The target is a DUF5675 domain-containing protein.

Target sequence: MEFTLHRTYYKKGTNSALFFKGLFMGFVIELPWLENRKIISCIPEGTYKLRPRFSEKFKHHLQLENVPGRNLILIHPANDALKELEGCIAPVTHLTGIGKGSASRLLFQKIVSSCYQAFERKEKVFLTIKS

Starting binder: QEEEESEEESEKLLAKFLKKLKAARNAAKKSKKSGSSSAYAEASKVIREFFQGPDGKPFKFSEKSWLRAAREMNKLAEDLQQ

The two are predicted to dock like this:
């Protein structure tokens, strides 16, 4: 299973569209690109393996493996990248501004459900980020 | 006599892209009623072209232009969900 994220970079945030097998799934918001600096930058472009993760804050969610120079990069719900993200990736159902969206949890839950079904089939899941 | 890449070309590209989005919305609404799946694939292609640029050559819209296109893409996304 492979998702593709097509980014557009702006000073105050990064807005993207998410695809699976060429079909649109929804949008994504991230921090701006600031040279992969911890906390303030989105992560580098590339292909990342996803694994299941659980926490009390996000319940079942997803972690990206082997992100250069970064730890604990997650896919989790958020509607405002600058206020809520420190490098993580937030799906959103609508784009409402640069680095801003709405109804994040709705799309997030759909993505998590699809990925966890793949994990149950012992299928690897990848996210390719490009611009 | 000459055509240069300028603010006028940027506005022309945005207008052309907004037309593609509007057409994809109309096709998605029509396809939903008829049950055809080809409009979803075409709409996905139009959305992807916005982010990658035409012919895979990135064209970065201004924030204002980007947000204008985003409002239409939100509507297309809703049409695809229904």
């Amino acid at each position: 299973m492979e998702f593709t994220l097509h980014r557009t970079y702006y000073k105050k945030g990064t807005n993207s569209a998410l695809f699976f097998k060429g079909l649109f799934m929804g949008f994504v918001i991230e921090l701006p690109w600031l040279e992969n600096r911890k906390i303030i930058s989105c992560i580098p472009e590339g292909t990342y393996k996803l694994r299941p993760r659980f926490s009390e804050k996000f319940k079942h969610h997803l972690q990206l493996e082997n992100v250069p120079g970064r730890n604990l990069i997650l896919i989790h719900p958020a509607n405002d990248a600058l206020k809520e993200l420190e490098g993580c990736i937030a799906p959103v159902t609508h784009l409402t501004g640069i680095g801003k969206g709405s109804a994040s949890r709705l799309l997030f839950q759909k993505i998590v459900s699809s990925c966890y079904q793949a994990f149950e089939r012992k299928e690897k899941v990848f996210l390719t980020i490009k611009s | 006599q000459e055509e240069e890449e300028s603010e006028e070309e940027s506005e022309k590209l945005l207008a052309k892209f907004l037309k593609k989005l509007k057409a994809a919305r109309n096709a998605a609404k029509k396809s939903k009623k008829s049950g055809s799946s080809s409009a979803y694939a075409e709409a996905s292609k139009v959305i992807r072209e916005f982010f990658q640029g035409p012919d895979g050559k990135p064209f970065k819209f201004s924030e204002k232009s980007w947000l204008r296109a985003a409002r239409e893409m939100n509507k297309l996304a809703e049409d695809l969900q229904q």

All structures and binding effects here are model predictions, and experiments might show otherwise.

The first mutant combines F51Y, E63K and L67F. In the starting binder, the initial baseline, F51 rests against the target's H6, S16, A17 and F27, E63 against its Y10 and I98, and L67 against its G97. As long as these edits are included, the binder is predicted to fall far short of the baseline. Y51 loses the target's F27 and K63 only grazes its partners, although F67 adds the target's I98. The added hydroxyl at 51 may fit poorly, but simultaneous edits cannot be judged separately.

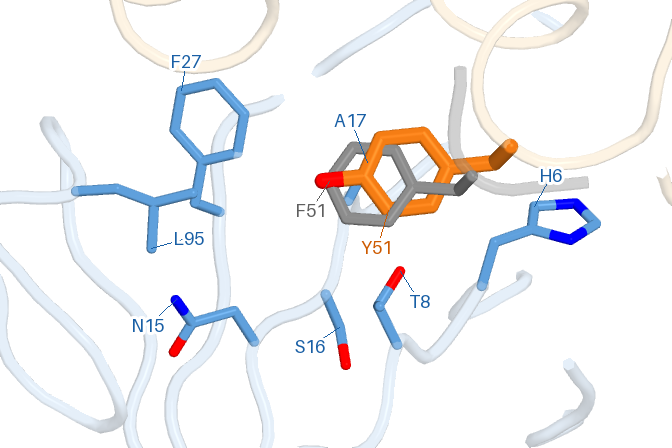
F51Y near the target's H6, S16, A17 and F27, with the old side chain gray, the new one orange and target residues blue. Throughout, dashed lines are the polar contacts of just the one model drawn; a bond that most other predictions lack is treated as absent in the text.

The next mutant carries A41E, E63D and A77L. Binder A41 grazes the target's L23, E63 lies against its Y10 and I98, and A77 meets its F24. This variant's predicted binding is weaker than the baseline's. E41 settles against L23 and L77 keeps F24, but D63 loses Y10. Aspartate, one carbon shorter than glutamate, may be unable to span both partners.

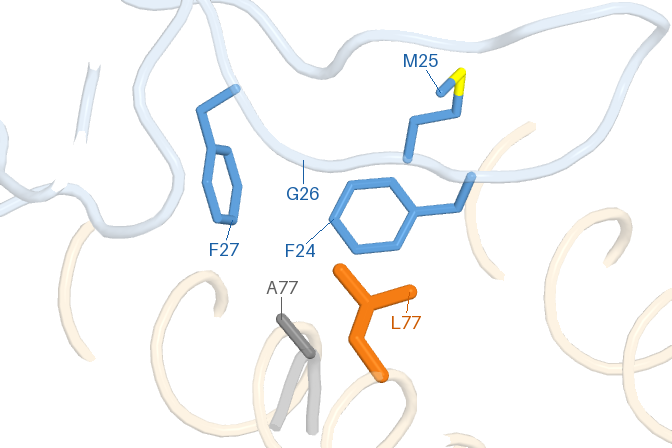
A77L beside the target's F24 and F27.

S44A, Q52E and K60E come next. Binder S44 touches the target's L23 and F24 and hydrogen-bonds to the F24 backbone, Q52 touches its H6, and K60 lies along its Y10 while bonding to the Y9 backbone. Once these edits are introduced, the binder is expected to be much weaker. E52 keeps H6, but A44 has no hydroxyl for its bond and E60 lets go of the target. Neither can donate a side-chain hydrogen bond, a plausible cause of the drop.

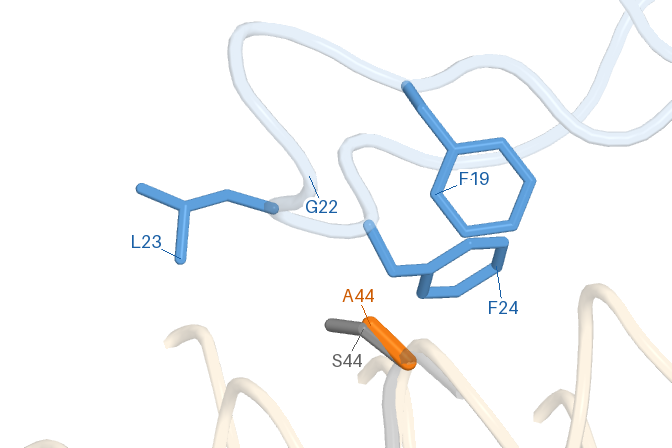
S44A among the target's F19, G22, L23 and F24.

Y40F, F61L and A77V alter a tyrosine that touches the target's L23 and F24 and bonds to the F24 backbone, a phenylalanine whose backbone bonds to its Y10, and the alanine beside its F24. With them, the binder is predicted to track the baseline closely, and the baseline is kept. F40 retains only L23 and L61 grazes Y10, while V77 adds the target's F27. Either the lost bonds matter little or the added nonpolar contact offsets them.

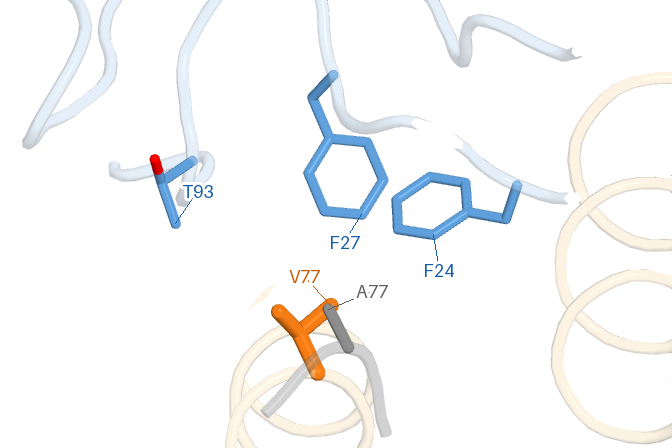
A77V with the target's F24, F27 and T93.

Another mutant joins S44V, F51H and L80F. Binder S44 bonds to the target's F24 backbone, F51 covers its H6, S16, A17 and F27, and L80 skims its F24. Computed binding is far weaker than the baseline's. No reliable bound arrangement emerges, so new contacts cannot be read. Chemically, valine removes a hydrogen-bond donor and histidine puts a smaller, polar ring on a partly nonpolar patch.

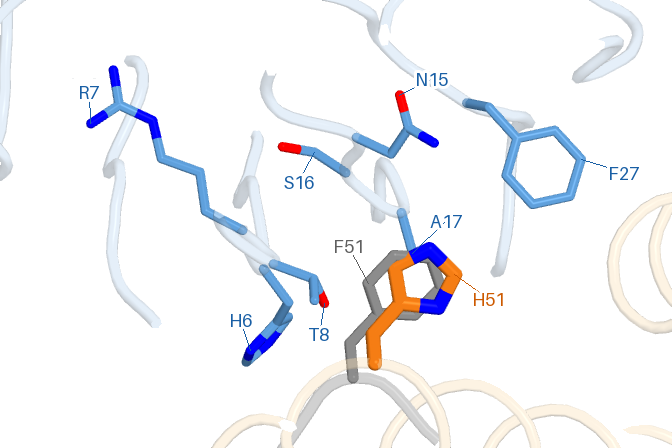
F51H near the target's H6, S16, A17 and F27.

S44N, W66H and Q81N change the serine bonded to the target's F24 backbone, a tryptophan lying against its Y10, N15 and L95, and a glutamine grazing its K110. Once they are introduced, the binder becomes tighter in the prediction, and this mutant is the new baseline. H66 hydrogen-bonds to Y10 and N15, and N81 to K110, while N44 stays against the target's L23 and F24 without the backbone bond. Histidine's ring nitrogens seem suited to these polar partners, though the gain belongs to the edits as a group.

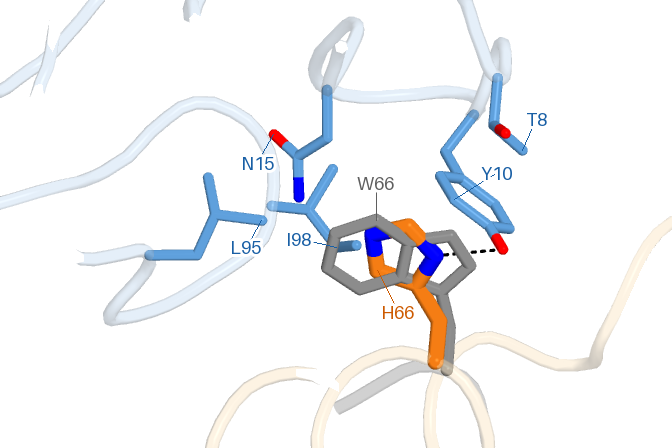
W66H with the target's Y10, N15 and L95.

Q1L, F61L and A77L are made on this baseline. Binder Q1 has no lasting target contact, the F61 backbone bonds to the target's Y10, and A77 touches its F24. With these edits, the binder is expected to underperform the baseline. L1 stays free, L61 keeps the bond and L77 adds the target's F27, while binder N44 and L76 lose F24. Both mutants with A77L fare worse, unlike the one with valine, so leucine may crowd this spot.

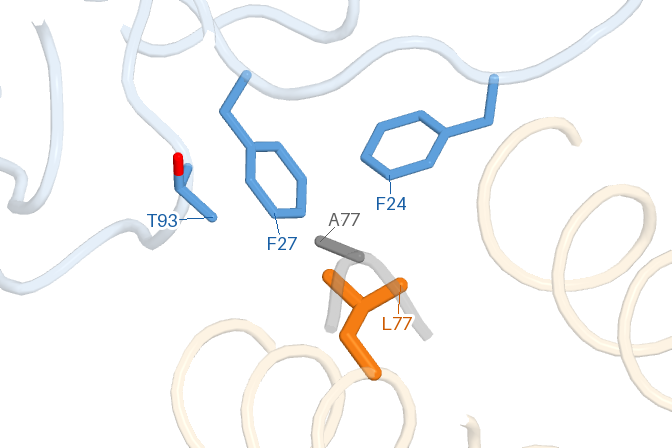
A77L near the target's F24, F27 and T93.

In the mutant with K60W, L67T and N81R, the outgoing K60 holds the target's Y9 backbone and Y10, L67 covers its G97 and I98, and N81 bonds to its K110. Predicted binding is weaker than the baseline's. All the new residues make only glancing contact. Tryptophan lacks lysine's flexible reach, threonine offers less nonpolar surface than leucine, and arginine brings a positive charge toward K110; any of these could contribute.

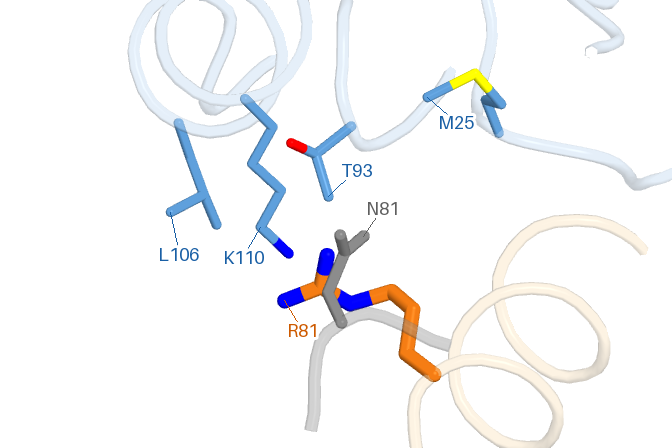
N81R near the target's T93 and K110.

R48L, P58K and D79V follow. Binder R48, in the second helix, lies against the target's H6 and F19, whereas P58 in the loop and D79 in the third helix have no lasting target contact. Once these edits are in, the binder is modelled as tighter, and they all pass into the baseline. L48 keeps the same partners and V79 stays off the target. K58 hydrogen-bonds to the target's R7 backbone and T8 and touches its S131. That new anchor is a likely contributor, and leucine may also suit the F19 ring.

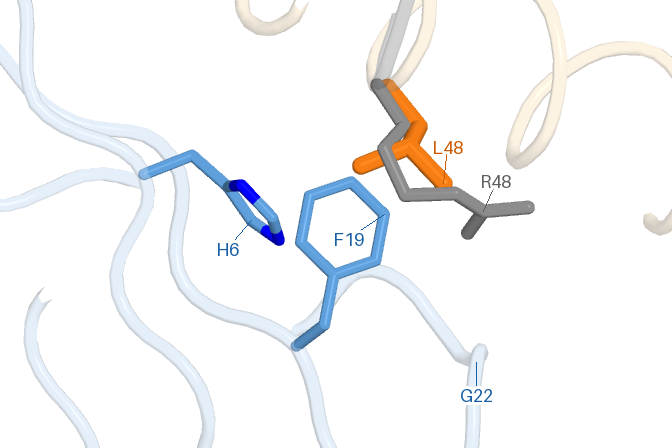
R48L with the target's H6, F19 and G22.

L48A, K60F and E63R replace the leucine on the target's H6 and F19, the lysine bonded to its Y9 backbone, and the glutamate on its Y10 and I98. As long as they are included, the binder is predicted to lag far behind the baseline. The complex has no dependable placement. Alanine offers little to cover F19, phenylalanine cannot make lysine's bond, and arginine reverses a charge, so several supports may go at once.

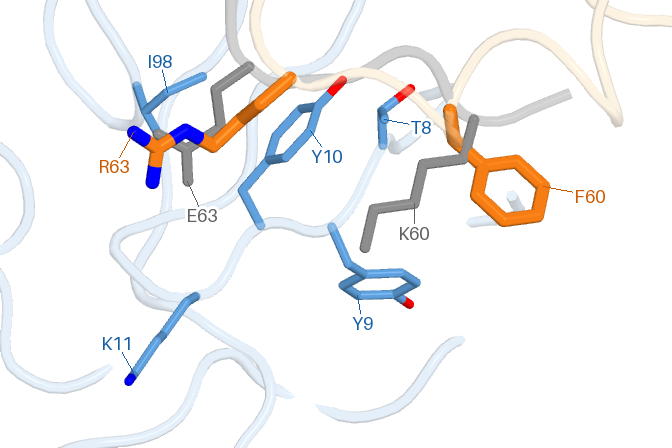
K60F and E63R near the target's Y9, Y10 and I98, with the variant laid onto the earlier design's pose.

The next edits are A41K, Q52E and S62T. Binder A41 now has no stable target contact, Q52 touches the target's H6, and S62 skims its Y10. This variant's computed binding is weaker than the baseline's. K41 stays free, E52 gains a hydrogen bond to H6 and a salt bridge to the target's K130, and the T62 backbone bonds to Y10. However, the binder shifts, and its F51 loses the target's S16 and F27. The new polar bonds apparently do not repay the disturbed packing.

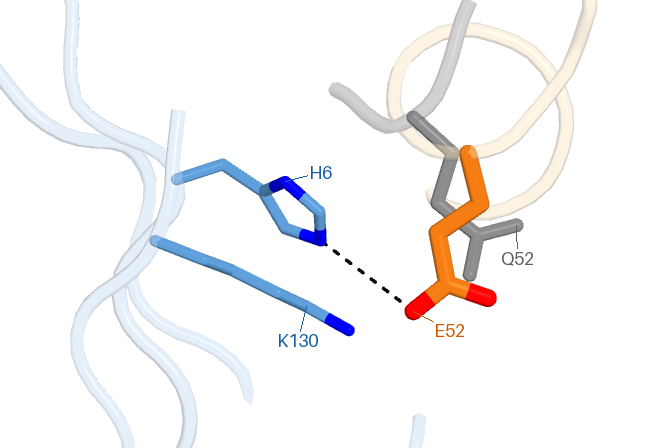
Q52E with the target's H6 and K130, the old binder laid onto the new pose.

E63R, L67R and L80A all fall in the third helix, where E63 meets the target's Y10 and I98, L67 covers its G97 and I98, and L80 grazes its F24. With them introduced, the binder becomes much weaker in the model. It docks differently, with R63 off the target and R67 and A80 only brushing new sites. Long, positively charged side chains probably suit the surface around I98 poorly.

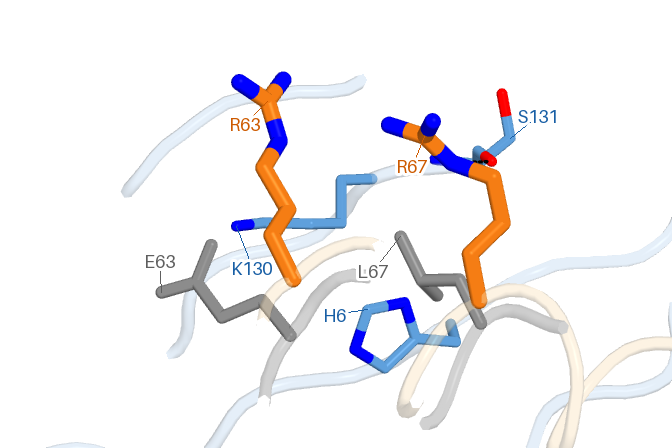
L67R and E63R with the target's H6, K130 and S131, the old binder laid onto the new pose.

L48K, E78D and N81H edit the leucine on the target's H6 and F19, a glutamate bonded to its H94, and an asparagine that now only skims its T93 and K110. With these included, predicted binding stays close to the baseline, which is retained. K48 and D78 preserve their partners, and H81 bonds to the target's F24 backbone, while binder K58 loses its bond to the target's T8. Lysine's carbon chain seems able to stand in for leucine.

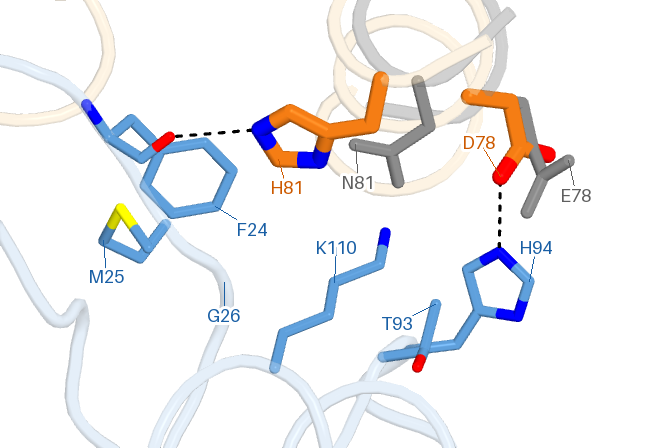
N81H and E78D near the target's F24, M25, H94 and K110.

L48K next appears with H66F and M73L. Binder L48 touches the target's H6 and F19, H66 bonds to its Y10 and N15, and M73 touches its F27. Binding here is predicted to be weaker than the baseline's. K48 and L73 keep their partners, and F66 lies against Y10, N15 and the target's L95 without hydrogen bonds. Since L48K was tolerated in the previous mutant, the lost histidine bonds are a reasonable suspect, though M73L may share responsibility.

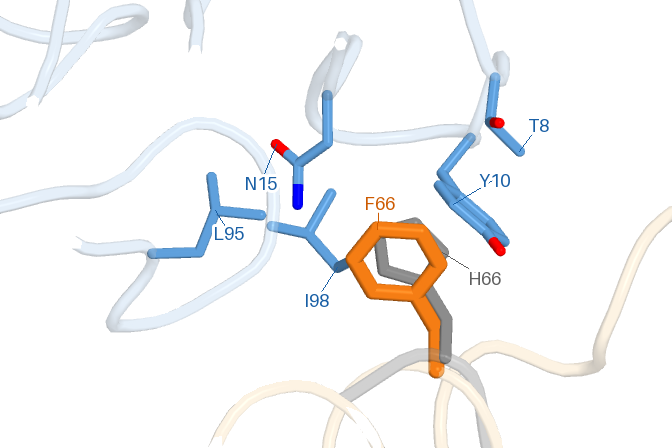
H66F with the target's Y10, N15 and L95.

L48I, A70T and E78D change the binder residues that meet the target's H6 and F19, its L95, and its H94, respectively. Once they are introduced, the binder is expected to be weaker. Each new residue keeps those partners, so local contacts explain little. Binder K58 does lose its bonds to the target's R7 and T8, perhaps because the beta-branched isoleucine and threonine sit less comfortably in helices and nudge the binder.

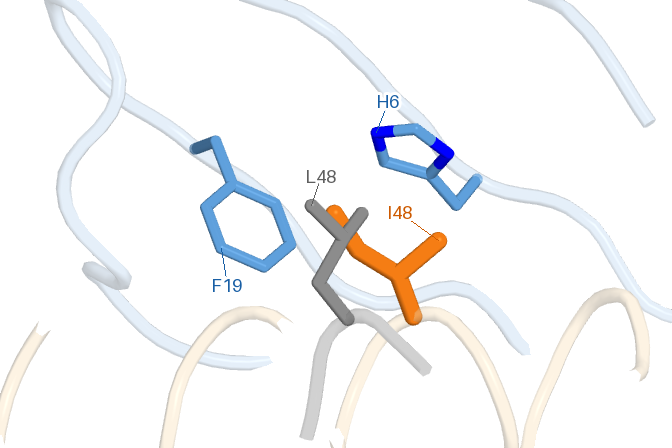
L48I against the target's H6 and F19.

Another mutant has N44R, E78Q and L80Y. In this baseline, binder N44 touches the target's L23 and bonds to its F24 backbone, E78 bonds to its H94, and L80 skims its F24. With these edits, the binder is predicted to underperform by a wide margin. Y80 rests on F24, but R44 moves to the target's F19 and G22, Q78 only grazes H94, and binder K58 loses its bonds. Arginine may be too long for the site, and neutral glutamine a poorer partner for histidine.

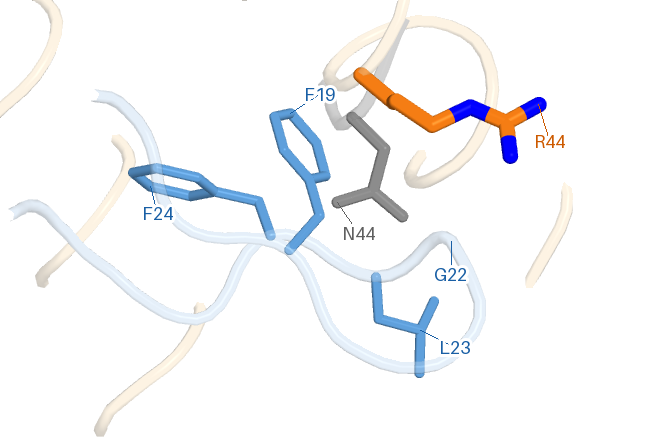
N44R among the target's F19, G22, L23 and F24.

L48S, H66S and N74I replace the leucine on the target's H6 and F19, the histidine bonded to its Y10 and N15, and an asparagine that touches its H94 and bonds to its L95 backbone. Modelled binding is far weaker than the baseline's. The binder sits differently, with S48 off the target, S66 at its H6, and I74 around its Y10 and N15. Serines are probably too short to preserve the original contacts, and isoleucine cannot supply asparagine's bond.

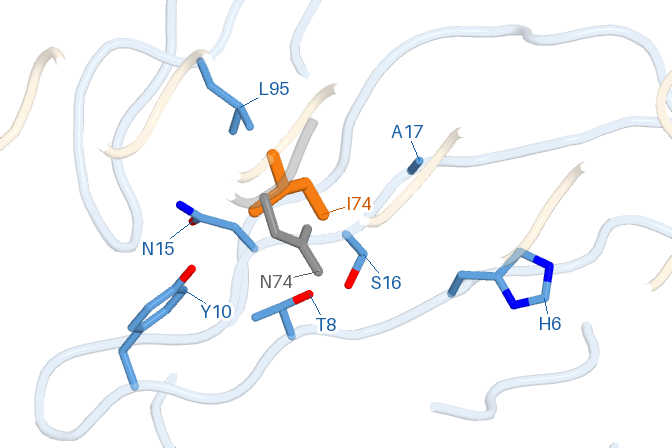
N74I near the target's T8, Y10, N15 and S16, the old binder laid onto the new pose.

L67G, M73Q and L80I alter the leucine on the target's G97 and I98, the methionine on its F27, and the leucine skimming its F24. Once they are introduced, the binder becomes far weaker in the prediction. No trustworthy bound structure results. Glycine removes a side chain and tends to loosen helices, while glutamine is a more polar neighbor for F27, and either could undermine the fit.

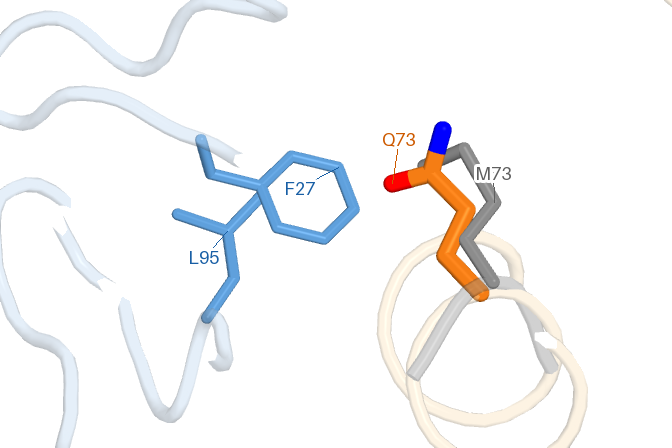
M73Q near the target's F27 and L95, with the variant laid onto the earlier design's pose.

The best design overall carries S44N, R48L, P58K, W66H, D79V and Q81N. It is predicted to bind far better than the start, with a confidently modelled interface.

Final binder: QEEEESEEESEKLLAKFLKKLKAARNAAKKSKKSGSSSAYAEANKVILEFFQGPDGKKFKFSEKSHLRAAREMNKLAEVLNQ

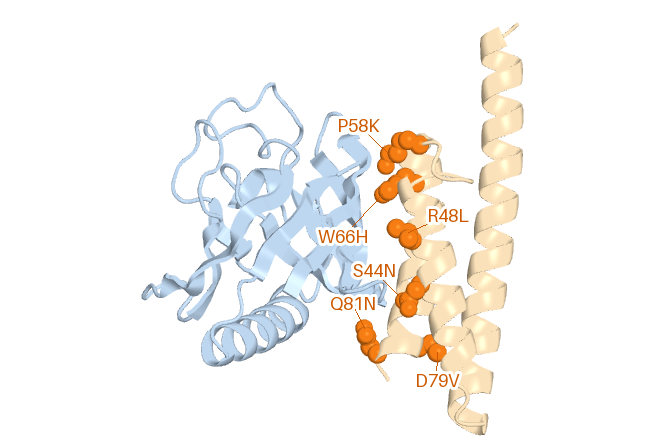
The whole final complex, with the target pale blue, the binder pale orange and side chains that differ from the start as orange spheres.

The predictions favor nonpolar packing surrounded by well-placed hydrogen bonds, although every mutant changed several positions, so individual preferences are inferences. Binder I47, F51 and M73 cover the target's F19, F24 and F27, while A70 and L67 meet its L95, G97 and I98. Position 48 appears to want leucine or a long carbon chain such as lysine's, and position 77 a small side chain.

Among polar contacts, the predictions favor a compact donor at binder position 44 for the target's F24 backbone, lysines at 58 and 60 for its R7 to Y10 stretch, histidine at 66 for its Y10 and N15, asparagine at 74 for its L95 backbone, and an acid at 78 for its H94. Glutamate at 63 spans the target's Y10 and I98. They argue against polar rings at 51, positive charge at 63, replacing K60 or L67, very short side chains at 48, and new bonds that come at the cost of established packing.